Mutating a nanobody against a cyanobacterial diphosphokinase

The target was 2-amino-4-hydroxy-6-hydroxymethyldihydropteridine diphosphokinase from Cyanobacteriota.

Target sequence: MNKIQCAIALGSNLGNSLNILEKTIQIFNQLSEVHLKSYSHWYKNIPFGPPQPNYLNGCAILETYLVPDKLLETLLKIERQWGRVHQERWGPRTLDLDLLLYGDLILKTDTLQIPHPRMIQRGFVLIPLAEISPDWVHPLSKKKIVQLLDEVDCSGVSLYQPN

Starting nanobody, numbered sequentially along the chain: QVQLQESGGGLVQPGGSLRLSCAASGSLSNIFRNGWYRQAPGKQRELVAAIFINGRTYYADSVKGRFTISRDNAKNTVYLQMNSLKPEDTAVYYCTAWPQEDFRLYWGQGTQVTVSS

Predicted starting complex, target first:
């Protein structure tokens, strides 16, 4: 049985966001259910909507035997480790994990959409994703990630440079 | 102000090779992506090759295996080695740089490559 590659978007704009994201990468590398293949640099992003702190965003590529629903459950469990400590309902997020792609699967259920329905409009997703997977073909648009990146507005995004 | 200048274009026979260079003047640090686009007459501009901050490369399917992008950070120069050239490769080639500070794409002025008998 072959493992499936999936793409995950990570974001945080509450608490020590760099530490939260780096520990999340460590969790991905330690889980038996997934195998971390690569992850991107971190990027600052000015959020749209109500005033709130800038996000740190990035992407990771995982391999897994988990079916999409079980993968989503795993991601939600990781989010909850951080969310209950610092999260307000309408405010900044301690950790967001989004399932972007799962191989070439197209899936739409009440709880899950693959490909992620908004990824192709988000520079803060496509920039880090293109860094680590420029050739991946988005199954609905039929375009490579690098092509989608050329079509999206990337204003408000910059590389995060830790000391 | 960043300026990009291509060189190395010209006329070459089918099956031949060319090496394009792109020198950057001004301050260009922390580049997310360097790239080469091309535009043939009557066609849309296309990304032919790219090299990302992590060293990963991308090639359009039409040039994969024949073209190689590389970067010399010490010389602030990006190269495109083009081997086994075909008439279909005839185009104006543009060097690009995408700094990670503002994600604004900078373009060179272009260099003509003509592949003809």
């Amino acid at each position: 049985m072959n493992k499936i590659q999936c793409a995950i978007a990570l974001g945080s704009n509450l608490g020590n966001s760099l530490n939260i994201l780096e520990k999340t990468i460590q969790i991905f590398n330690q889980l038996s259910e997934v195998h971390l293949k690569s992850y991107s640099h971190w990027y600052k992003n000015i959020p749209f909507g109500p005033p709130q702190p800038n996000y740190l965003n990035g992407c990771a590529i995982l391999e897994t035997y988990l079916v999409p629903d079980k993968l989503l459950e795993t991601l939600l469990k990781i989010e909850r480790q951080w969310g209950r400590v610092h999260q307000e309902r309408w405010g900044p997020r301690t950790l967001d994990l989004d399932l972007l792609l799962y191989g070439d699967l197209i899936l739409k259920t009440d709880t899950l959409q693959i490909p992620h329905p908004r990824m192709i409009q988000r520079g803060f997703v496509l920039i880090p994703l293109a860094e680590i997977s420029p050739d991946w073909v988005h199954p609905l648009s039929k375009k490579k990630i690098v092509q989608l990146l050329d079509e999206v507005d990337c204003s408000g995004v910059s590389l995060y440079q830790p000391n | 102000q960043v300026q990009l200048q291509e060189s190395g274009g010209g006329l070459v026979q089918p099956g031949g090779s060319l090496r394009l260079s792109c020198a950057a003047s001004g301050s260009l640090s922390n580049i997310f992506r360097n790239g080469w686009y091309r535009q043939a007459p009557g066609k849309q501009r296309e990304l032919v090759a790219a090299i990302f901050i992590n060293g990963r490369t991308y090639y359009a399917d039409s040039v994969k295996g024949r073209f190689t992008i590389s970067r010399d950070n010490a010389k602030n120069t990006v190269y495109l080695q083009m081997n086994s050239l075909k008439p279909e490769d005839t185009a104006v080639y543009y060097c690009t740089a995408w700094p990670q500070e503002d994600f604004r794409l900078y373009w060179g002025q272009g260099t003509q490559v003509t592949v003809s008998s």

All structures and effects described here were computed, and none was measured by experiment.

The first design, Phe32→Gly, scored far below the starting nanobody. In the binder's CDR1, Phe32 had rested against the target's Tyr43, Ile127 and Leu149, and without it no reliable pose emerged. Glycine has no side chain to cover this hydrophobic patch, which suggests that the ring was an anchor.

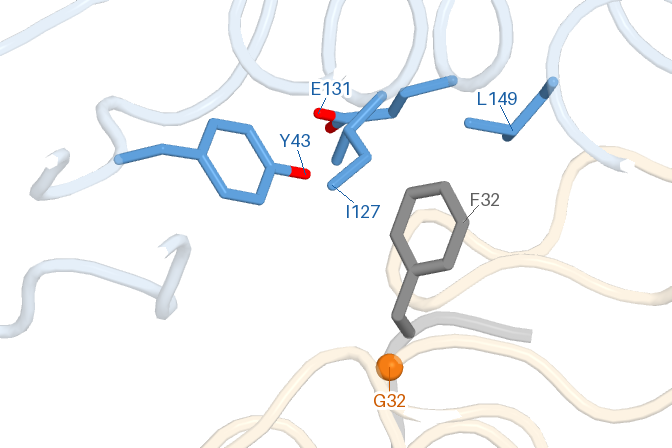
Phe32→Gly near Tyr43, Ile127 and Leu149, with the old side chain gray, the new one orange and the target's residues blue. Throughout, dashed lines are the polar contacts of just the one model drawn; a bond that most other predictions lack is treated as absent in the text.

Phe32→Arg brought a large predicted loss against the starting nanobody, again without a dependable pose. Arginine has bulk, but it would bring a charge to the target's nonpolar Ile127 and Leu149. Size alone apparently could not replace the phenyl ring.

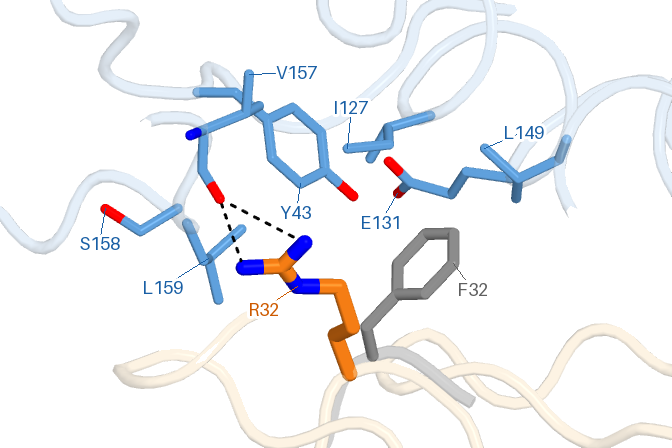
Phe32→Arg with the target's Tyr43, Ile127, Glu131 and Leu149.

With Tyr58→Ala + Phe103→Leu, predicted binding was sharply reduced. Tyr58 in CDR2 had lain across the target's Pro134, Asp135, Lys144 and Val146, while Phe103 in CDR3 had met Tyr43, Ile127, Cys154, Val157 and Ser158. Two aromatic rings went at once and the complex could not be placed with confidence, so their separate costs were unknown.

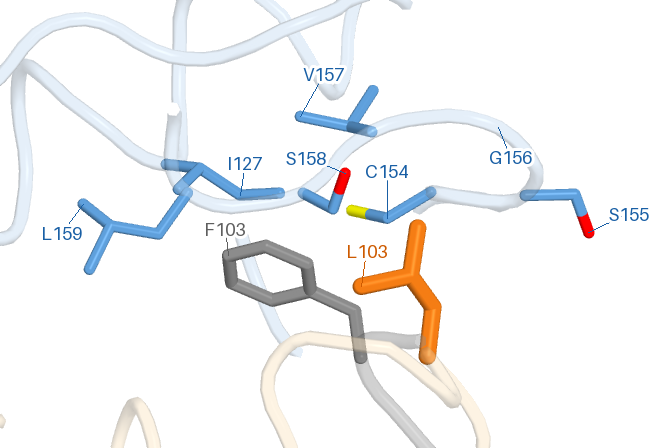
Phe103→Leu beside the target's Ile127 and the stretch from Cys154 to Leu159.

Ile53→Glu + Phe103→Leu also fell far below the starting nanobody, which remained the running best. Ile53 in CDR2 had contacted the target's His41, Glu131 and Leu159. A carboxylate there might be repelled by Glu131, but no trustworthy pose was available to check this. Leu103, shared with the previous design, was an equally possible cause.

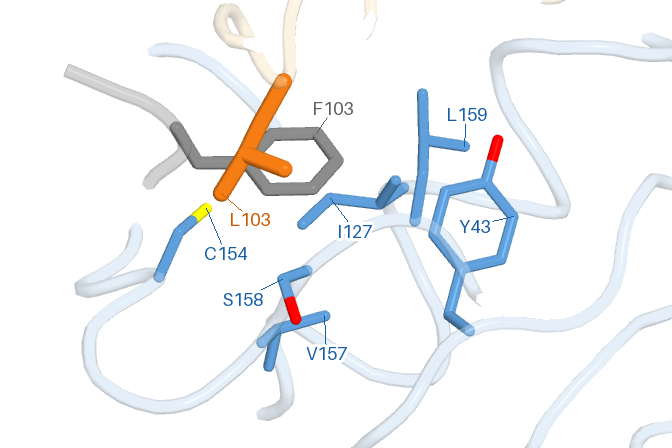
Phe103→Leu among the target's Tyr43, Ile127, Cys154, Val157, Ser158 and Leu159.

For Arg56→Thr + Phe103→Met the predicted effect was positive, and this became the running best. Arg56 in CDR2 had hydrogen-bonded to the backbone of the target's Ile132 and leaned on Ile132 and Pro134. The shorter threonine bonded to the Glu131 backbone instead and stayed against Pro134. Met103 kept Tyr43 and Ile127 but gave up the ring's other partners. Its flexible, unbranched chain may have fitted this surface comfortably, though either mutation could have supplied the gain.

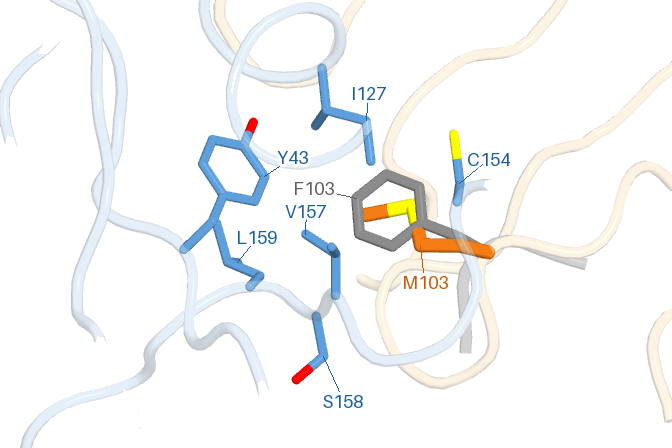
Phe103→Met with the target's Tyr43, Ile127, Cys154, Val157, Ser158 and Leu159.

Gln100→Val scored above the running best and was carried forward. Both versions of this CDR3 residue packed against the target's Leu159 and made a main-chain hydrogen bond with it. Valine gave up the glutamine's hydrogen bond to Gln161, which was evidently dispensable. A beta-branched side chain favors an extended backbone, so it may have steadied the pairing with the target strand while offering Leu159 a nonpolar neighbor.

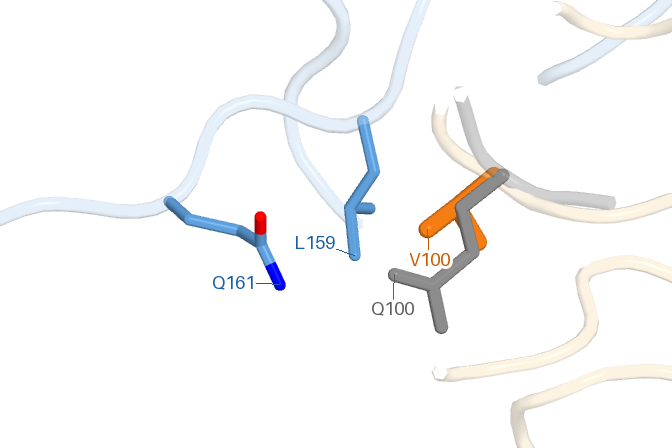
Gln100→Val next to the target's Leu159 and Gln161.

Asn30→Ser + Phe52→Asn + Tyr59→Asn gave a large predicted loss and left the pose uncertain. The binder's Asn30 had only grazed the target's Leu159 and Gln161, and Tyr59 had only brushed Asp135 and Lys144. Phe52 in CDR2, however, had sat against Ala130, Glu131 and Pro134. Trading that ring for a small polar amide was the likeliest cause, although it was not tested alone.

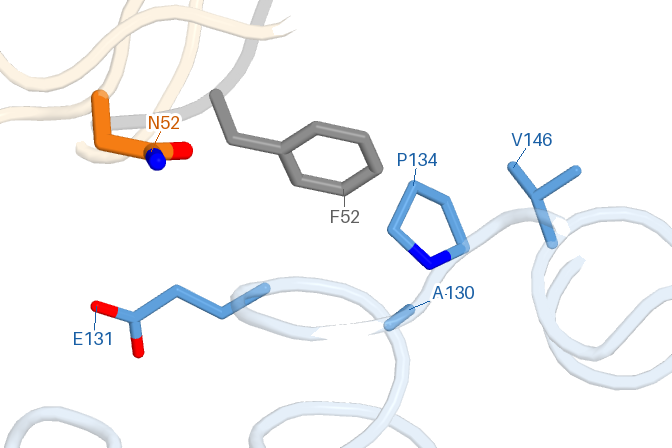
Phe52→Asn facing the target's Ala130, Glu131, Pro134 and Val146.

Tyr58→Arg scored far below the running best. The tyrosine had offered a flat face to the target's Pro134, Asp135, Lys144 and Val146, and with arginine no credible pose was found. A positive charge might have suited Asp135, but it would also have approached Lys144, and the flexible chain probably covered the proline and valine poorly.

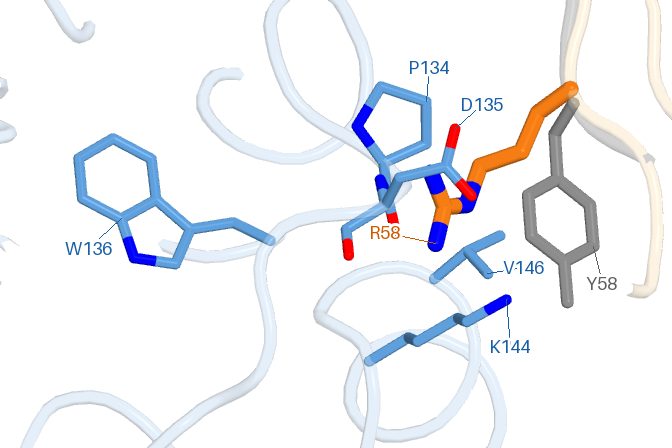
Tyr58→Arg, laid onto the earlier design's pose, with the target's Pro134, Asp135, Trp136, Lys144 and Val146.

Predicted binding improved with Trp98→Met + Asp102→Thr + Leu105→Gln, and these CDR3 mutations all entered the running best. Trp98 had packed against the target's Leu149 and Cys154, whereas Met98 held no lasting contact. Thr102 lightly touched Cys154 and Val157, and Gln105 just reached Asp150, where neither original residue had a stable partner. The binder's Met103 also gained packing against Tyr43 and Ser158. Removing a bulky ring and a charge may have let the loop settle, but no single mutation could be credited.

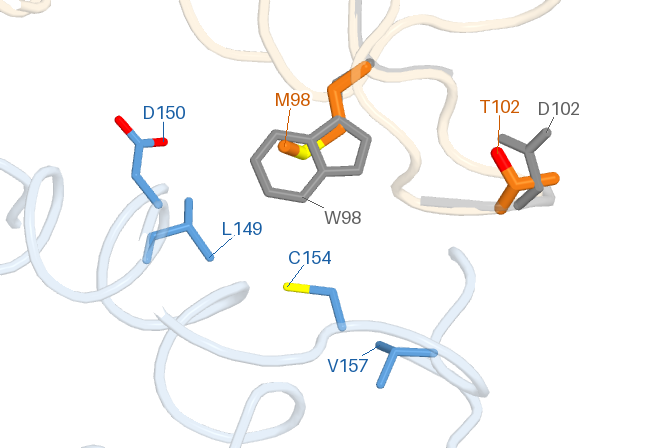
Trp98→Met + Asp102→Thr near the target's Leu149, Asp150, Cys154 and Val157.

Arg104→Lys left predicted binding essentially unchanged and was not kept. Neither side chain made a persistent contact with the target from this CDR3 position. The swap also preserved the positive charge, so little difference would be expected.

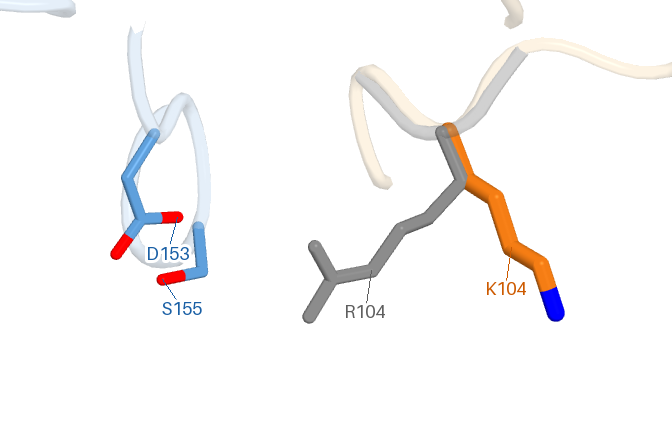
Arg104→Lys with the target's Asp153 and Ser155.

The predicted effect of Asn54→Glu + Val100→Met was strongly negative. Asn54 in CDR2 had packed against the target's Glu131 and hydrogen-bonded to its backbone. Glu54 left that residue to bond and pack with His41, perhaps because the two carboxylates repelled each other. Met100 preserved the main-chain bond and packing with Leu159. Elsewhere in the binder, Met103 lost touch with Ser158 and Phe32 picked up Glu131. The contacts pointed more toward position 54, without clearing the methionine.

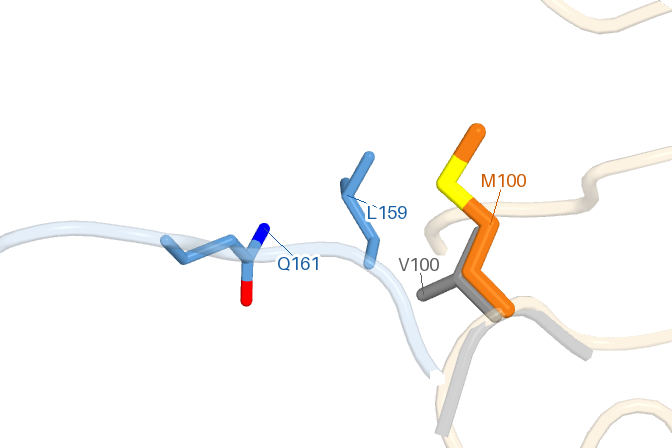
Val100→Met beside the target's Leu159 and Gln161.

Phe32→Ile + Arg33→Ser + Asn54→Ser came out far below the running best, with no convincing pose. Isoleucine kept position 32 hydrophobic but lacked the ring that had spanned the target's Tyr43, Ile127 and Leu149. Serine could not reproduce the salt bridge from Arg33 in CDR1 to Asp150, and Ser54 may have been too short to reach the Glu131 backbone. Any of these could have contributed.

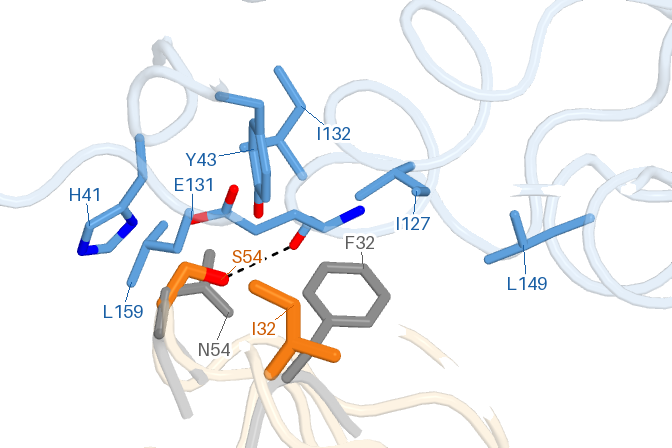
Phe32→Ile + Asn54→Ser with the target's His41, Tyr43, Ile127, Glu131 and Leu149.

A large predicted loss followed Ile53→Pro + Asn54→Arg + Tyr58→Leu. Pro53 lost the isoleucine's contacts with the target's His41 and Glu131. Arg54 traded the bond to the Glu131 backbone for a salt bridge with that residue and a bond to the Tyr39 backbone. Leu58 retained Pro134, Asp135 and Val146, but not Lys144. The binder's Phe52 and Thr56 also let go of Glu131, although Phe32 gained it, and the framework's Asp61 lost its salt bridge to Lys144. CDR2 seemed to have shifted as a whole, at a cost the new salt bridge did not repay.

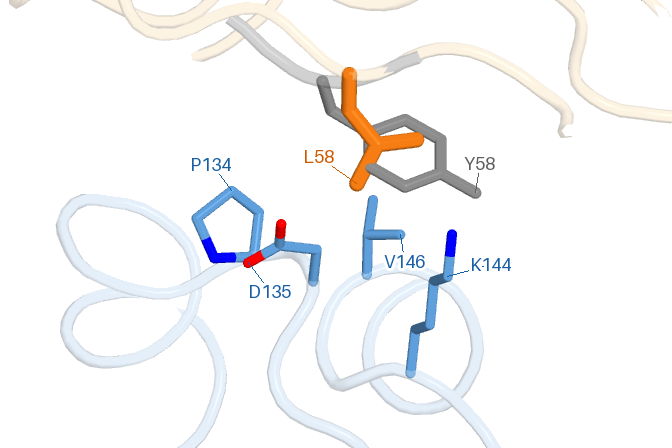
Tyr58→Leu against the target's Pro134, Asp135, Lys144 and Val146.

Phe32→Leu + Thr102→Ile scored below the running best. Leu32 reached the target's Tyr43 but no longer Ile127 or Leu149, and Ile102 lost the threonine's light touch on Cys154 and Val157. The binder's Met103 gained Cys154, while Ile53 came away from His41 and Glu131. Incomplete coverage of the hydrophobic patch would fit the other results at position 32, though Ile102 may have shared the cost.

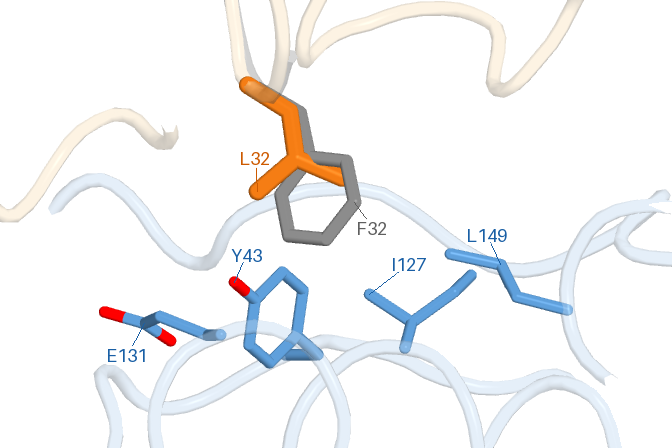
Phe32→Leu near the target's Tyr43, Ile127, Glu131 and Leu149.

Thr56→Ile scored about level with the running best, so threonine stayed. Isoleucine could not make the hydroxyl's bond to the target's Glu131 backbone, but it packed against Ile132 as well as Pro134, and the binder's Phe32 gained contact with Glu131. The added packing plausibly offset the lost hydrogen bond.

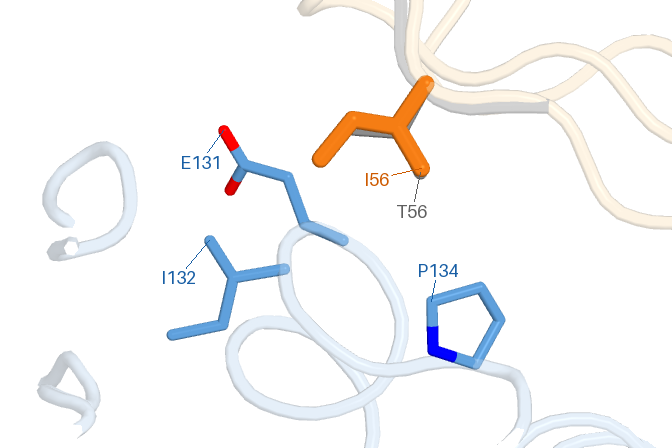
Thr56→Ile with the target's Glu131, Ile132 and Pro134.

The best design overall carried Arg56→Thr + Trp98→Met + Gln100→Val + Asp102→Thr + Phe103→Met + Leu105→Gln. It scored far above the starting nanobody, and its interface was predicted with confidence.

Final sequence: QVQLQESGGGLVQPGGSLRLSCAASGSLSNIFRNGWYRQAPGKQRELVAAIFINGTTYYADSVKGRFTISRDNAKNTVYLQMNSLKPEDTAVYYCTAMPVETMRQYWGQGTQVTVSS

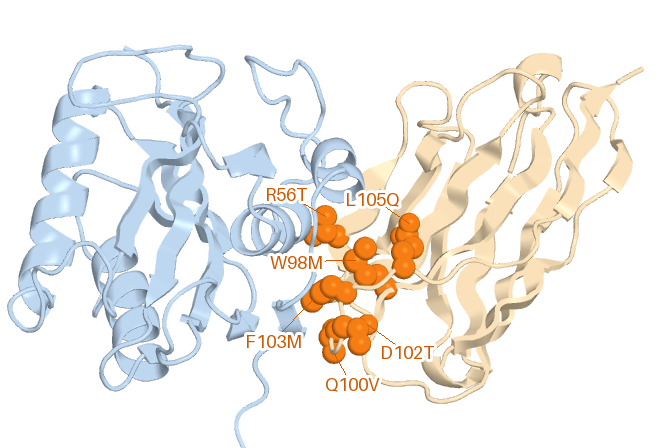
The whole final complex, with the target pale blue, the binder pale orange and the side chains that differ from the start as orange spheres.

For this target, the predictions favored aromatic rings at binder position 32, over the target's Tyr43, Ile127 and Leu149, and at position 58, over Pro134 and Val146. Single mutations supported both, while the case for Phe52 rested on a combined design. Around the target's Glu131, they favored keeping the binder's Ile53 and Asn54, with either threonine or isoleucine at position 56. The binder's Arg33 and Tyr37 held Asp150, Leu47 covered Val146, and Asp61 paired with Lys144, though none of these was tested alone.

In CDR3, the predictions favored valine at position 100, paired with the backbone of the target's Leu159, and accommodated methionine at 103 against Tyr43, Ile127 and Ser158. Trp98 was dispensable in its combination, and either basic residue served at 104. The changes to avoid were removing or charging the rings at 32 and 58 and, less certainly because they came with other mutations, putting aliphatic residues at those sites, charges at 53 or 54, proline at 53 or leucine at 103.